# Tuning a minibinder against the E. coli double-strand break reduction protein

The target is the double-strand break reduction protein from Escherichia coli.

Target sequence: MYKITATIEKEGGTPTNWTRYSKSKLTKSECEKMLSGKKEAGVSREQKVKLINFNCEKLQSSRIALYSN

Starting minibinder: SLLDELREAFERLQDELQDYRHVHRKAMRFIRRVRRRLRRAGASSRRVRRAFEALEEVARRVPRRPLSQNEVNAVTDALFERLMALLEVLAQ

Every structure and binding outcome here comes from computed models of the complex, not from measurement.

## 1. Positions 7 and 76

Is mutating the binder's arginine 7 to tryptophan and threonine 76 to isoleucine expected to raise or lower affinity? It is expected to raise it, and the pair becomes the best design so far.

Arg7 lies against the target's Met1 and Lys23. Trp7 keeps those neighbors and adds Tyr21 and Ser22, while Ile76 meets target Tyr21 as the threonine does. The binder's Asp4 gains a salt bridge to target Lys23, and its Glu11 lets go of that residue. Covering the tyrosine with nonpolar surface and removing a positive charge beside the lysine may both help, though neither mutation can take sole credit.

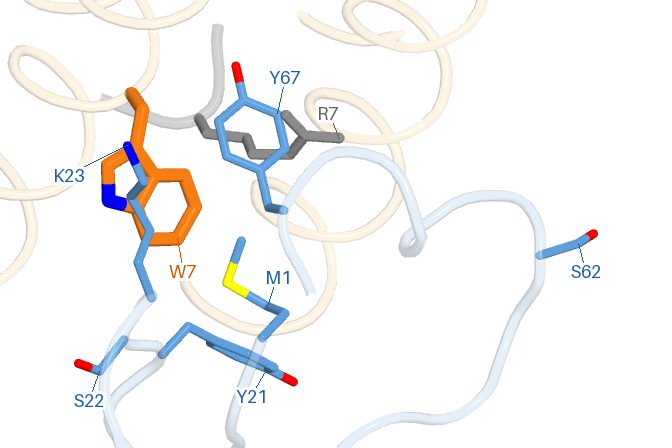
Arginine 7 to tryptophan, with the old side chain gray, the new one orange and target residues, including Met1, Tyr21, Ser22 and Lys23, blue. Dashes in these pictures mark polar contacts in a single prediction; the text follows the consensus of the predictions, so the two can differ.

## 2. Positions 3 and 18

Does changing leucine 3 to isoleucine and glutamine 18 to leucine reduce binding? Yes, predicted binding falls, and both mutations are dropped.

Ile3 finds the target's Tyr67, and Leu18 reaches beyond target Leu35 to Trp18 and Lys38. However, binder Glu11 loses its salt bridge to target Arg20, binder Asn73 loses its hydrogen bond to the backbone of target Asn17, and like charges draw together across the interface. These polar costs may outweigh the added packing.

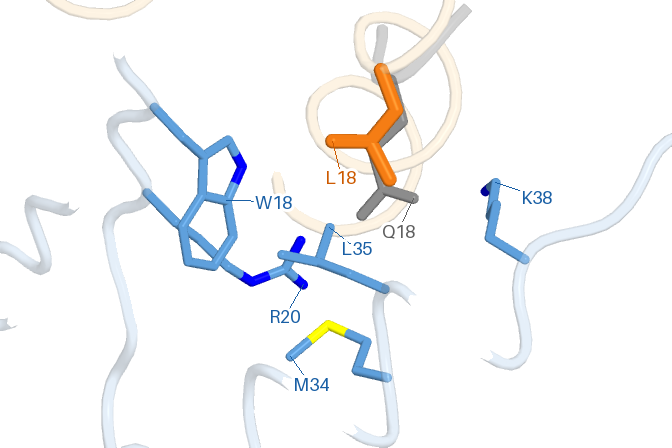
Glutamine 18 to leucine, near the target's Trp18, Leu35 and Lys38.

## 3. Positions 33 and 89

Would you expect arginine 33 to serine with valine 89 to glutamate to help the binder engage? No, the pair should hinder engagement, so it is set aside.

Neither position has a steady target contact before or after. Yet the binder's Glu11 and Asn73 again lose their links to target Arg20 and Asn17, while other hydrogen bonds appear. The effect seems indirect, and local contacts do not explain it.

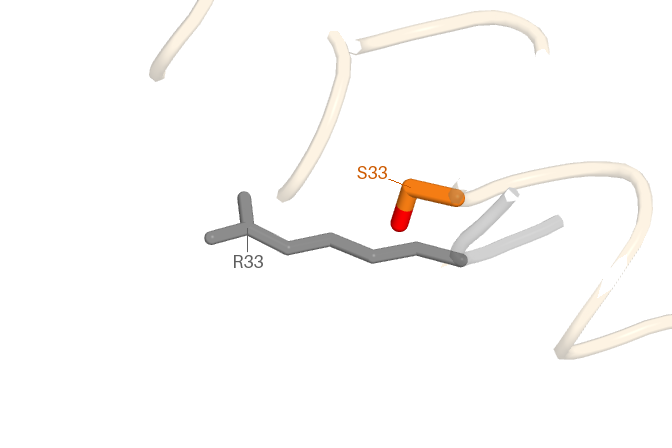
Arginine 33 to serine, with no target residue close enough to draw.

## 4. Positions 7 and 80

Should tryptophan 7 to alanine with phenylalanine 80 to tyrosine enhance or reduce affinity? The prediction is a large reduction, and neither is kept.

Ala7 touches the target's Lys23 and Tyr67 but gives up Met1, Tyr21 and Ser22, and the binder shifts on its target. Tyr80 retains the phenylalanine's contacts with target Met1, Tyr21 and Leu59. Losing the broad tryptophan ring is a plausible cause, although the new hydroxyl could contribute.

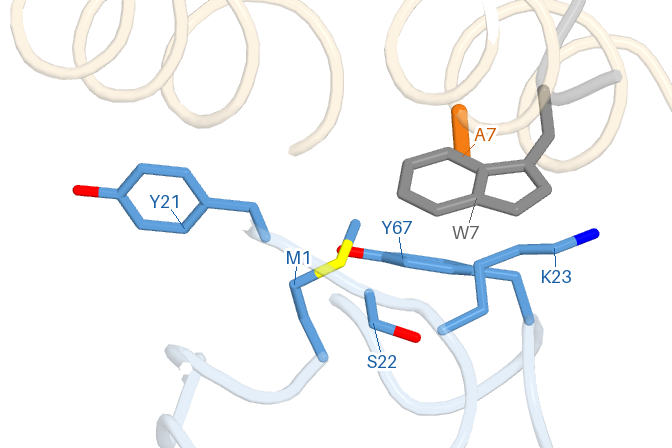
Tryptophan 7 to alanine, with the target's Met1, Tyr21, Lys23 and Tyr67.

## 5. Positions 20 and 70

Does mutating tyrosine 20 to leucine and asparagine 70 to aspartate weaken binding? No, predicted binding increases, and both join the best design so far.

The binder's Tyr20, in a loop, only grazes target Thr16, and Leu20 has no steady partner. Position 70 skims target Asn17 with either side chain, while binder Gln69 loses its contact there. Nothing in these contacts accounts for the gain.

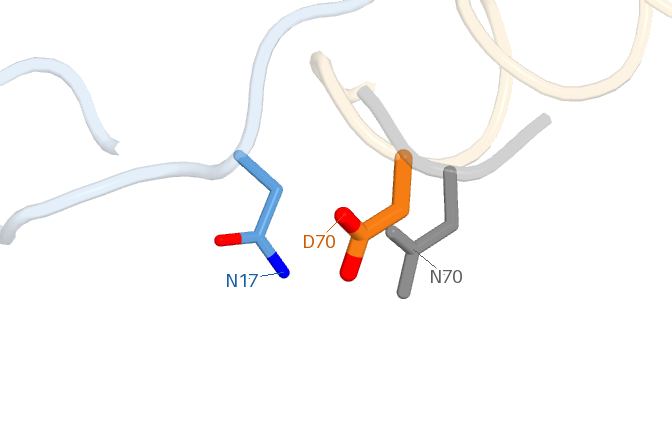
Asparagine 70 to aspartate, beside the target's Asn17.

## 6. Positions 70 and 91

Would aspartate 70 to leucine with alanine 91 to tryptophan help the binder engage? No, modelled engagement seems unaffected, so the best design so far stands.

Leu70 stays at the fringe of target Asn17. Where Ala91 only brushes the target's Leu66 and Tyr67, Trp91 rests against them and Asn69. They form the end of the target chain, where extra contact may be worth little.

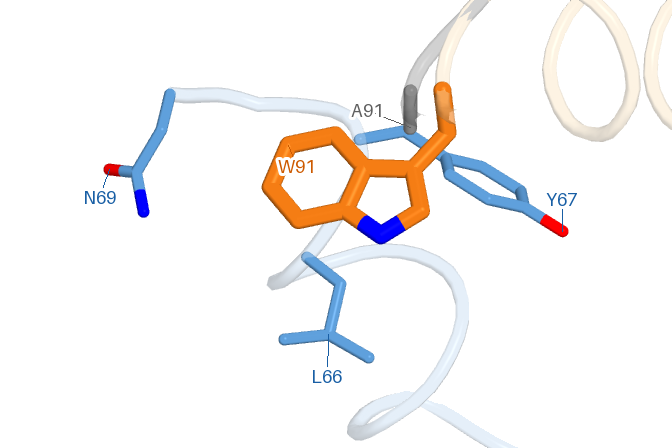
Alanine 91 to tryptophan, with the target's Leu66, Tyr67 and Asn69.

## 7. Positions 80 and 88

Is phenylalanine 80 to methionine with glutamate 88 to tyrosine expected to raise or lower affinity? It is expected to do neither, and the pair is not adopted.

Met80 holds on to the target's Tyr21 but loses Met1 and Leu59. Tyr88 stays against target Arg63, giving up a salt bridge there and reaching Leu66. Both changes could be harmless, or one could offset the other.

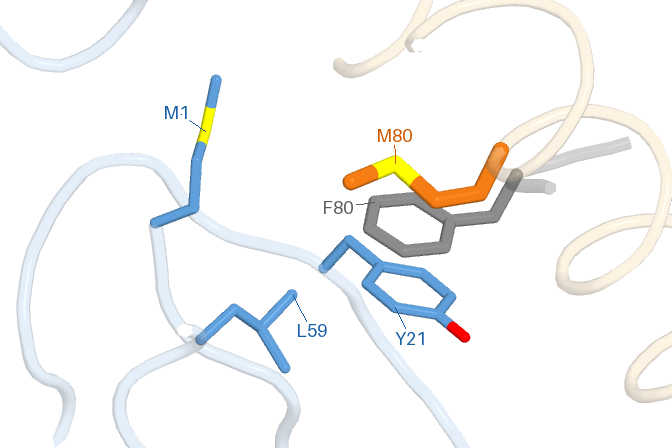
Phenylalanine 80 to methionine, with the target's Met1, Tyr21 and Leu59.

## 8. Positions 15 and 91

Does changing aspartate 15 to arginine and alanine 91 to isoleucine reduce binding? Yes, though the predicted loss is slight. Neither is carried forward.

Asp15 forms a salt bridge with target Arg20, whereas Arg15 puts a positive charge beside it. Ile91, like the alanine, makes only glancing contact near the target's end. Repulsion is a likely cost, perhaps softened by new hydrogen bonds between binder Asp4 and target Tyr67.

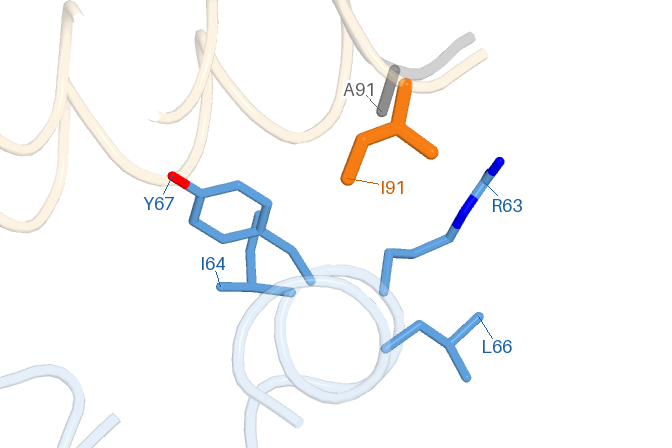
Alanine 91 to isoleucine, near the target's Arg63, Ile64 and Tyr67.

## 9. Position 73

Would you expect asparagine 73 to tyrosine to help the binder engage? No, it is predicted to hinder engagement severely, so Asn73 stays.

Asn73 hydrogen bonds to the backbone of the target's Asn17 and Thr19 and nestles against Trp18 and Thr19. Tyrosine lies along the same strand without those bonds. A small amide can both donate to and accept from a strand's backbone, and ring packing appears to be a poor substitute.

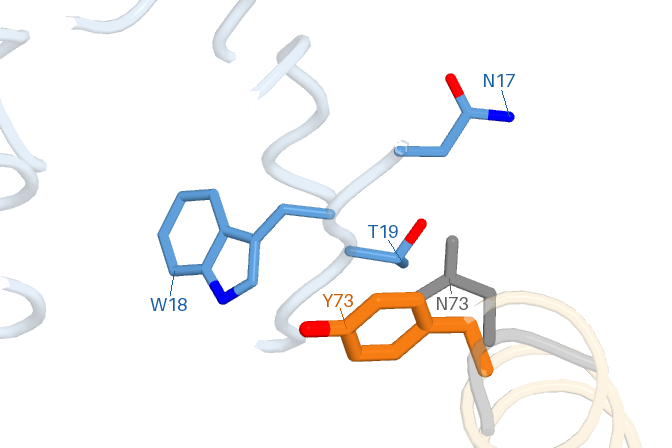
Asparagine 73 to tyrosine, along the target's Asn17, Trp18 and Thr19.

## 10. Positions 3 and 80

Should leucine 3 to isoleucine with phenylalanine 80 to tyrosine enhance or reduce affinity? It is expected to reduce it, and the pair is discarded.

Ile3 loses the leucine's contact with target Tyr67. Tyr80 keeps the target's Tyr21 and Leu59 but leaves Met1. A hydroxyl may sit poorly in this largely nonpolar patch, though this trial cannot separate the mutations.

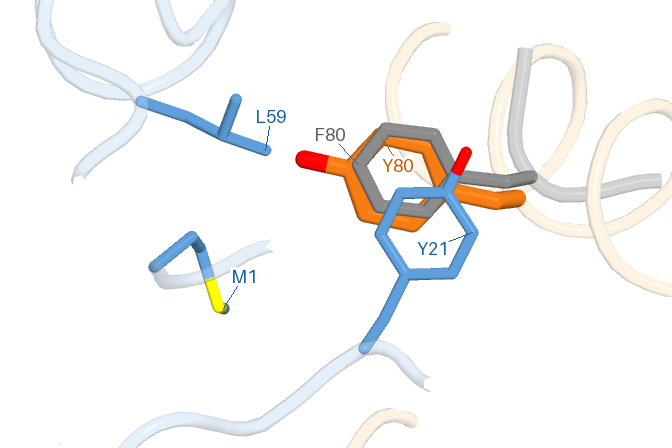
Phenylalanine 80 to tyrosine, with the target's Met1, Tyr21 and Leu59.

## 11. Positions 1 and 69

Does mutating serine 1 to histidine and glutamine 69 to asparagine weaken binding? Yes, computed binding weakens, and both are left behind.

Binder position 1 has no steady contact either way. The new asparagine stays against target Thr16 and adds a hydrogen bond to the Asn17 backbone. Meanwhile, the binder's Leu3 and Leu87 come away from target Tyr67. These mixed changes offer no clear explanation.

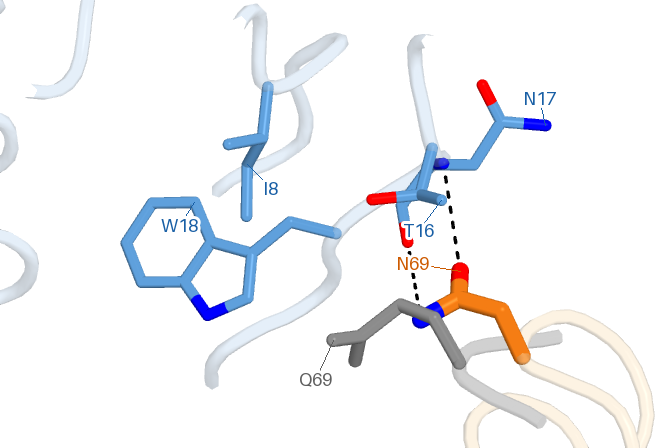
Glutamine 69 to asparagine, near the target's Thr16, Asn17 and Trp18.

## 12. Position 73

Would asparagine 73 to threonine help the binder engage? No, the prediction is poorer engagement, and the mutation is not kept.

Thr73 preserves the backbone hydrogen bond to target Asn17, but loses the bond to Thr19 and the packing against Trp18 and Thr19. Threonine is polar, but probably too short to span this stretch of strand.

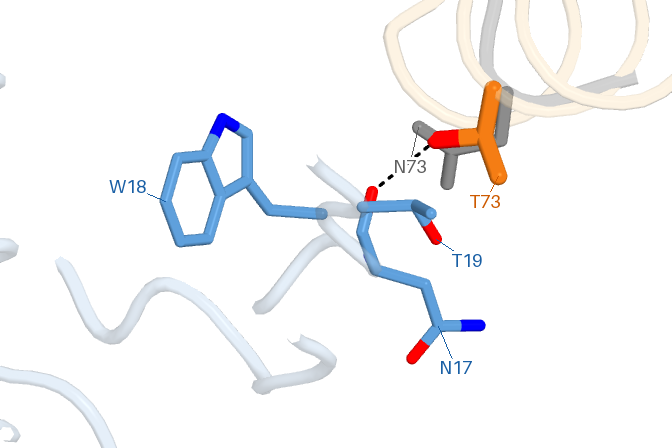
Asparagine 73 to threonine, beside the target's Asn17, Trp18 and Thr19.

## 13. Position 73

Is asparagine 73 to glutamine expected to raise or lower affinity? It is expected to lower it, so the asparagine remains.

Gln73 still lies against the target's Trp18 and Thr19 and bonds to the Thr19 backbone, but the bond to Asn17 is gone. The amide is the same, only one carbon farther out, which suggests that its exact placement matters.

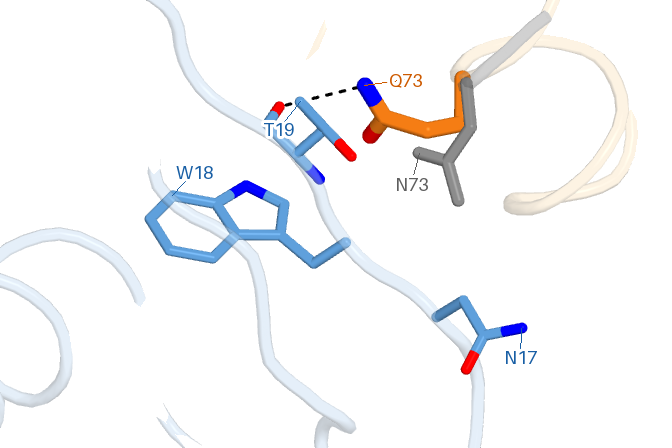
Asparagine 73 to glutamine, with the target's Asn17, Trp18 and Thr19.

## 14. Position 11

Does glutamate 11 to threonine reduce binding? No, predicted binding holds, though without a gain the best design so far keeps Glu11.

The salt bridge to target Arg20 dwindles to a faint touch. It may be dispensable because binder Asp15 also pairs with that arginine, or new contacts from the binder's Met84 and Glu88 to target Tyr67 may compensate.

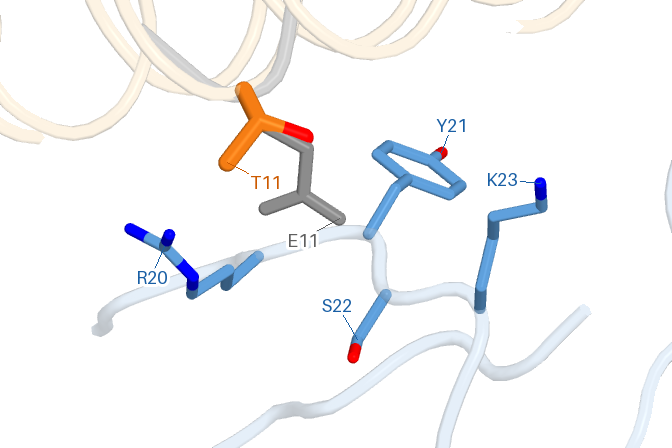
Glutamate 11 to threonine, near the target's Arg20, Tyr21, Ser22 and Lys23.

## 15. Positions 3 and 80

Would you expect leucine 3 to phenylalanine with phenylalanine 80 to valine to help engagement? No, the models say it should hinder it, and both are dropped.

Position 3 trades the target's Tyr67 for Met1 and Ile64. Val80 reaches only target Tyr21, losing Met1 and Leu59. The short valine may underfill this patch, but methionine loses the same contacts in trial 7 without a net penalty, so those losses alone do not settle the cause.

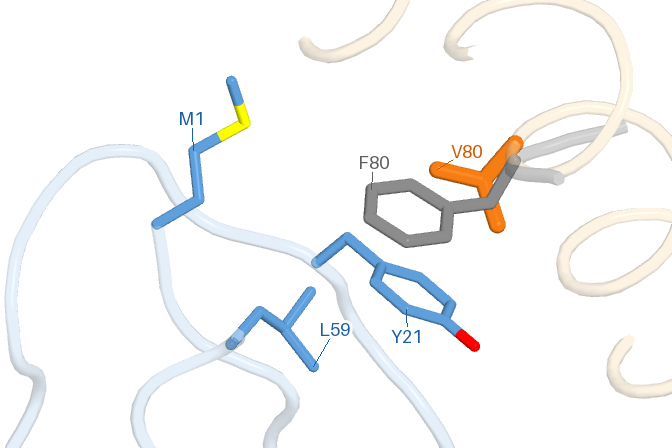
Phenylalanine 80 to valine, with the target's Met1, Tyr21 and Leu59.

## 16. Position 3

Should leucine 3 to isoleucine, on its own, enhance or reduce affinity? It is expected to do neither, and Leu3 stays.

The side chain simply moves from the target's Tyr67 to neighboring Leu66. This points to Tyr80 as the likely liability in trial 10. It also casts suspicion on Leu18 in trial 2, although that trial starts from an earlier design.

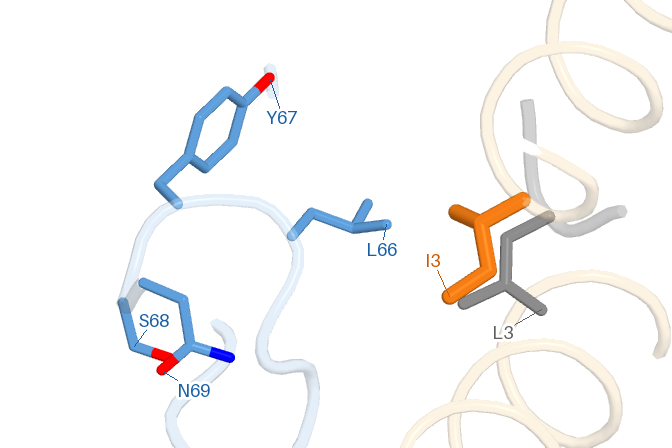
Leucine 3 to isoleucine, near the target's Leu66 and Tyr67.

## 17. Position 18

Does glutamine 18 to isoleucine weaken binding? No, predicted binding increases slightly, and Ile18 enters the best design so far.

Gln18 touches Leu35 on a target helix, and Ile18 adds the adjacent Met34. A nonpolar side chain plausibly suits these greasy neighbors. Shape may matter too, since the pair containing Leu18 fares worse in trial 2.

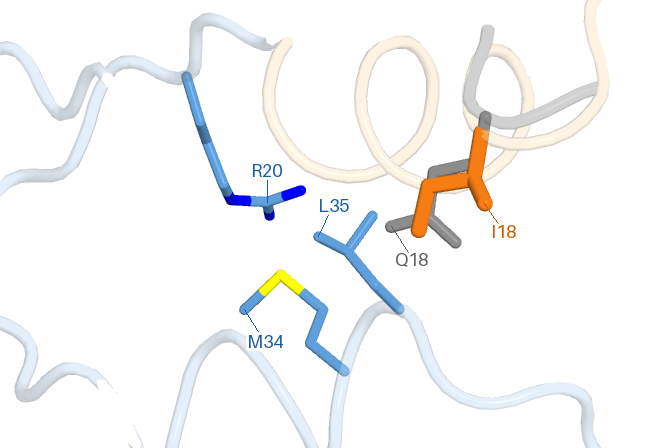
Glutamine 18 to isoleucine, with the target's Arg20, Met34 and Leu35.

## 18. Positions 70 and 75

Would aspartate 70 to asparagine with valine 75 to isoleucine help the binder engage? No, computed engagement seems unchanged, and neither is adopted.

Position 70 still only grazes target Asn17, and position 75 has no steady contact before or after. Restoring the asparagine at no apparent cost hints that the gain in trial 5 does not depend on the aspartate's charge.

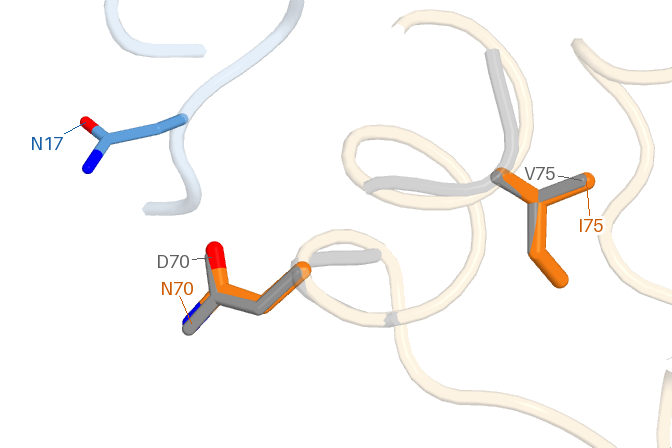
Aspartate 70 to asparagine and valine 75 to isoleucine, with the target's Asn17.

## What this target wants

The overall best design comes from trial 17. It carries Trp7, Ile18, Leu20, Asp70 and Ile76, has a confidently modelled interface, and is predicted to bind far better than the starting design.

Final sequence: SLLDELWEAFERLQDELIDLRHVHRKAMRFIRRVRRRLRRAGASSRRVRRAFEALEEVARRVPRRPLSQDEVNAVIDALFERLMALLEVLAQ

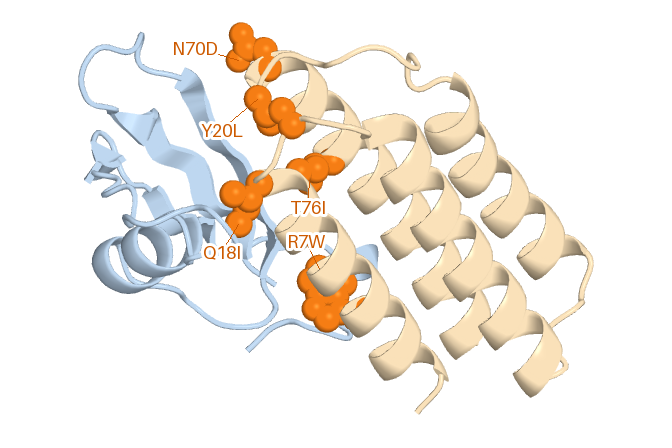
The final complex, with the target pale blue, the binder pale orange and side chains that differ from the start as orange spheres.

The predictions favor a binder whose first and fourth helices surround the target's Tyr21 with nonpolar surface: a broad tryptophan at 7, isoleucine at 76 and phenylalanine at 80, with the rings also covering target Met1. Methionine at 80 is tolerated alongside Tyr88. Isoleucine at 18 adds a small benefit against the target's Met34 and Leu35.

Among polar residues, the clearest preference is asparagine at 73, bonded to the backbone of target Asn17 and Thr19. The binder's Gln14 and Asp77 also hydrogen bond to target Tyr21, though no trial tests them. Acidic binder residues meet the target's positive charges, Asp4 at Lys23, Asp77 at Lys3, and Glu11 and Asp15 at Arg20, with Glu11 apparently replaceable.

The predictions argue against tyrosine, threonine or glutamine at 73. With less certainty, because the mutations come in pairs, they disfavor alanine at 7, arginine at 15, leucine at 18, and tyrosine or valine at 80. Extra bulk against the target's Leu66 and Tyr67 brings no evident reward.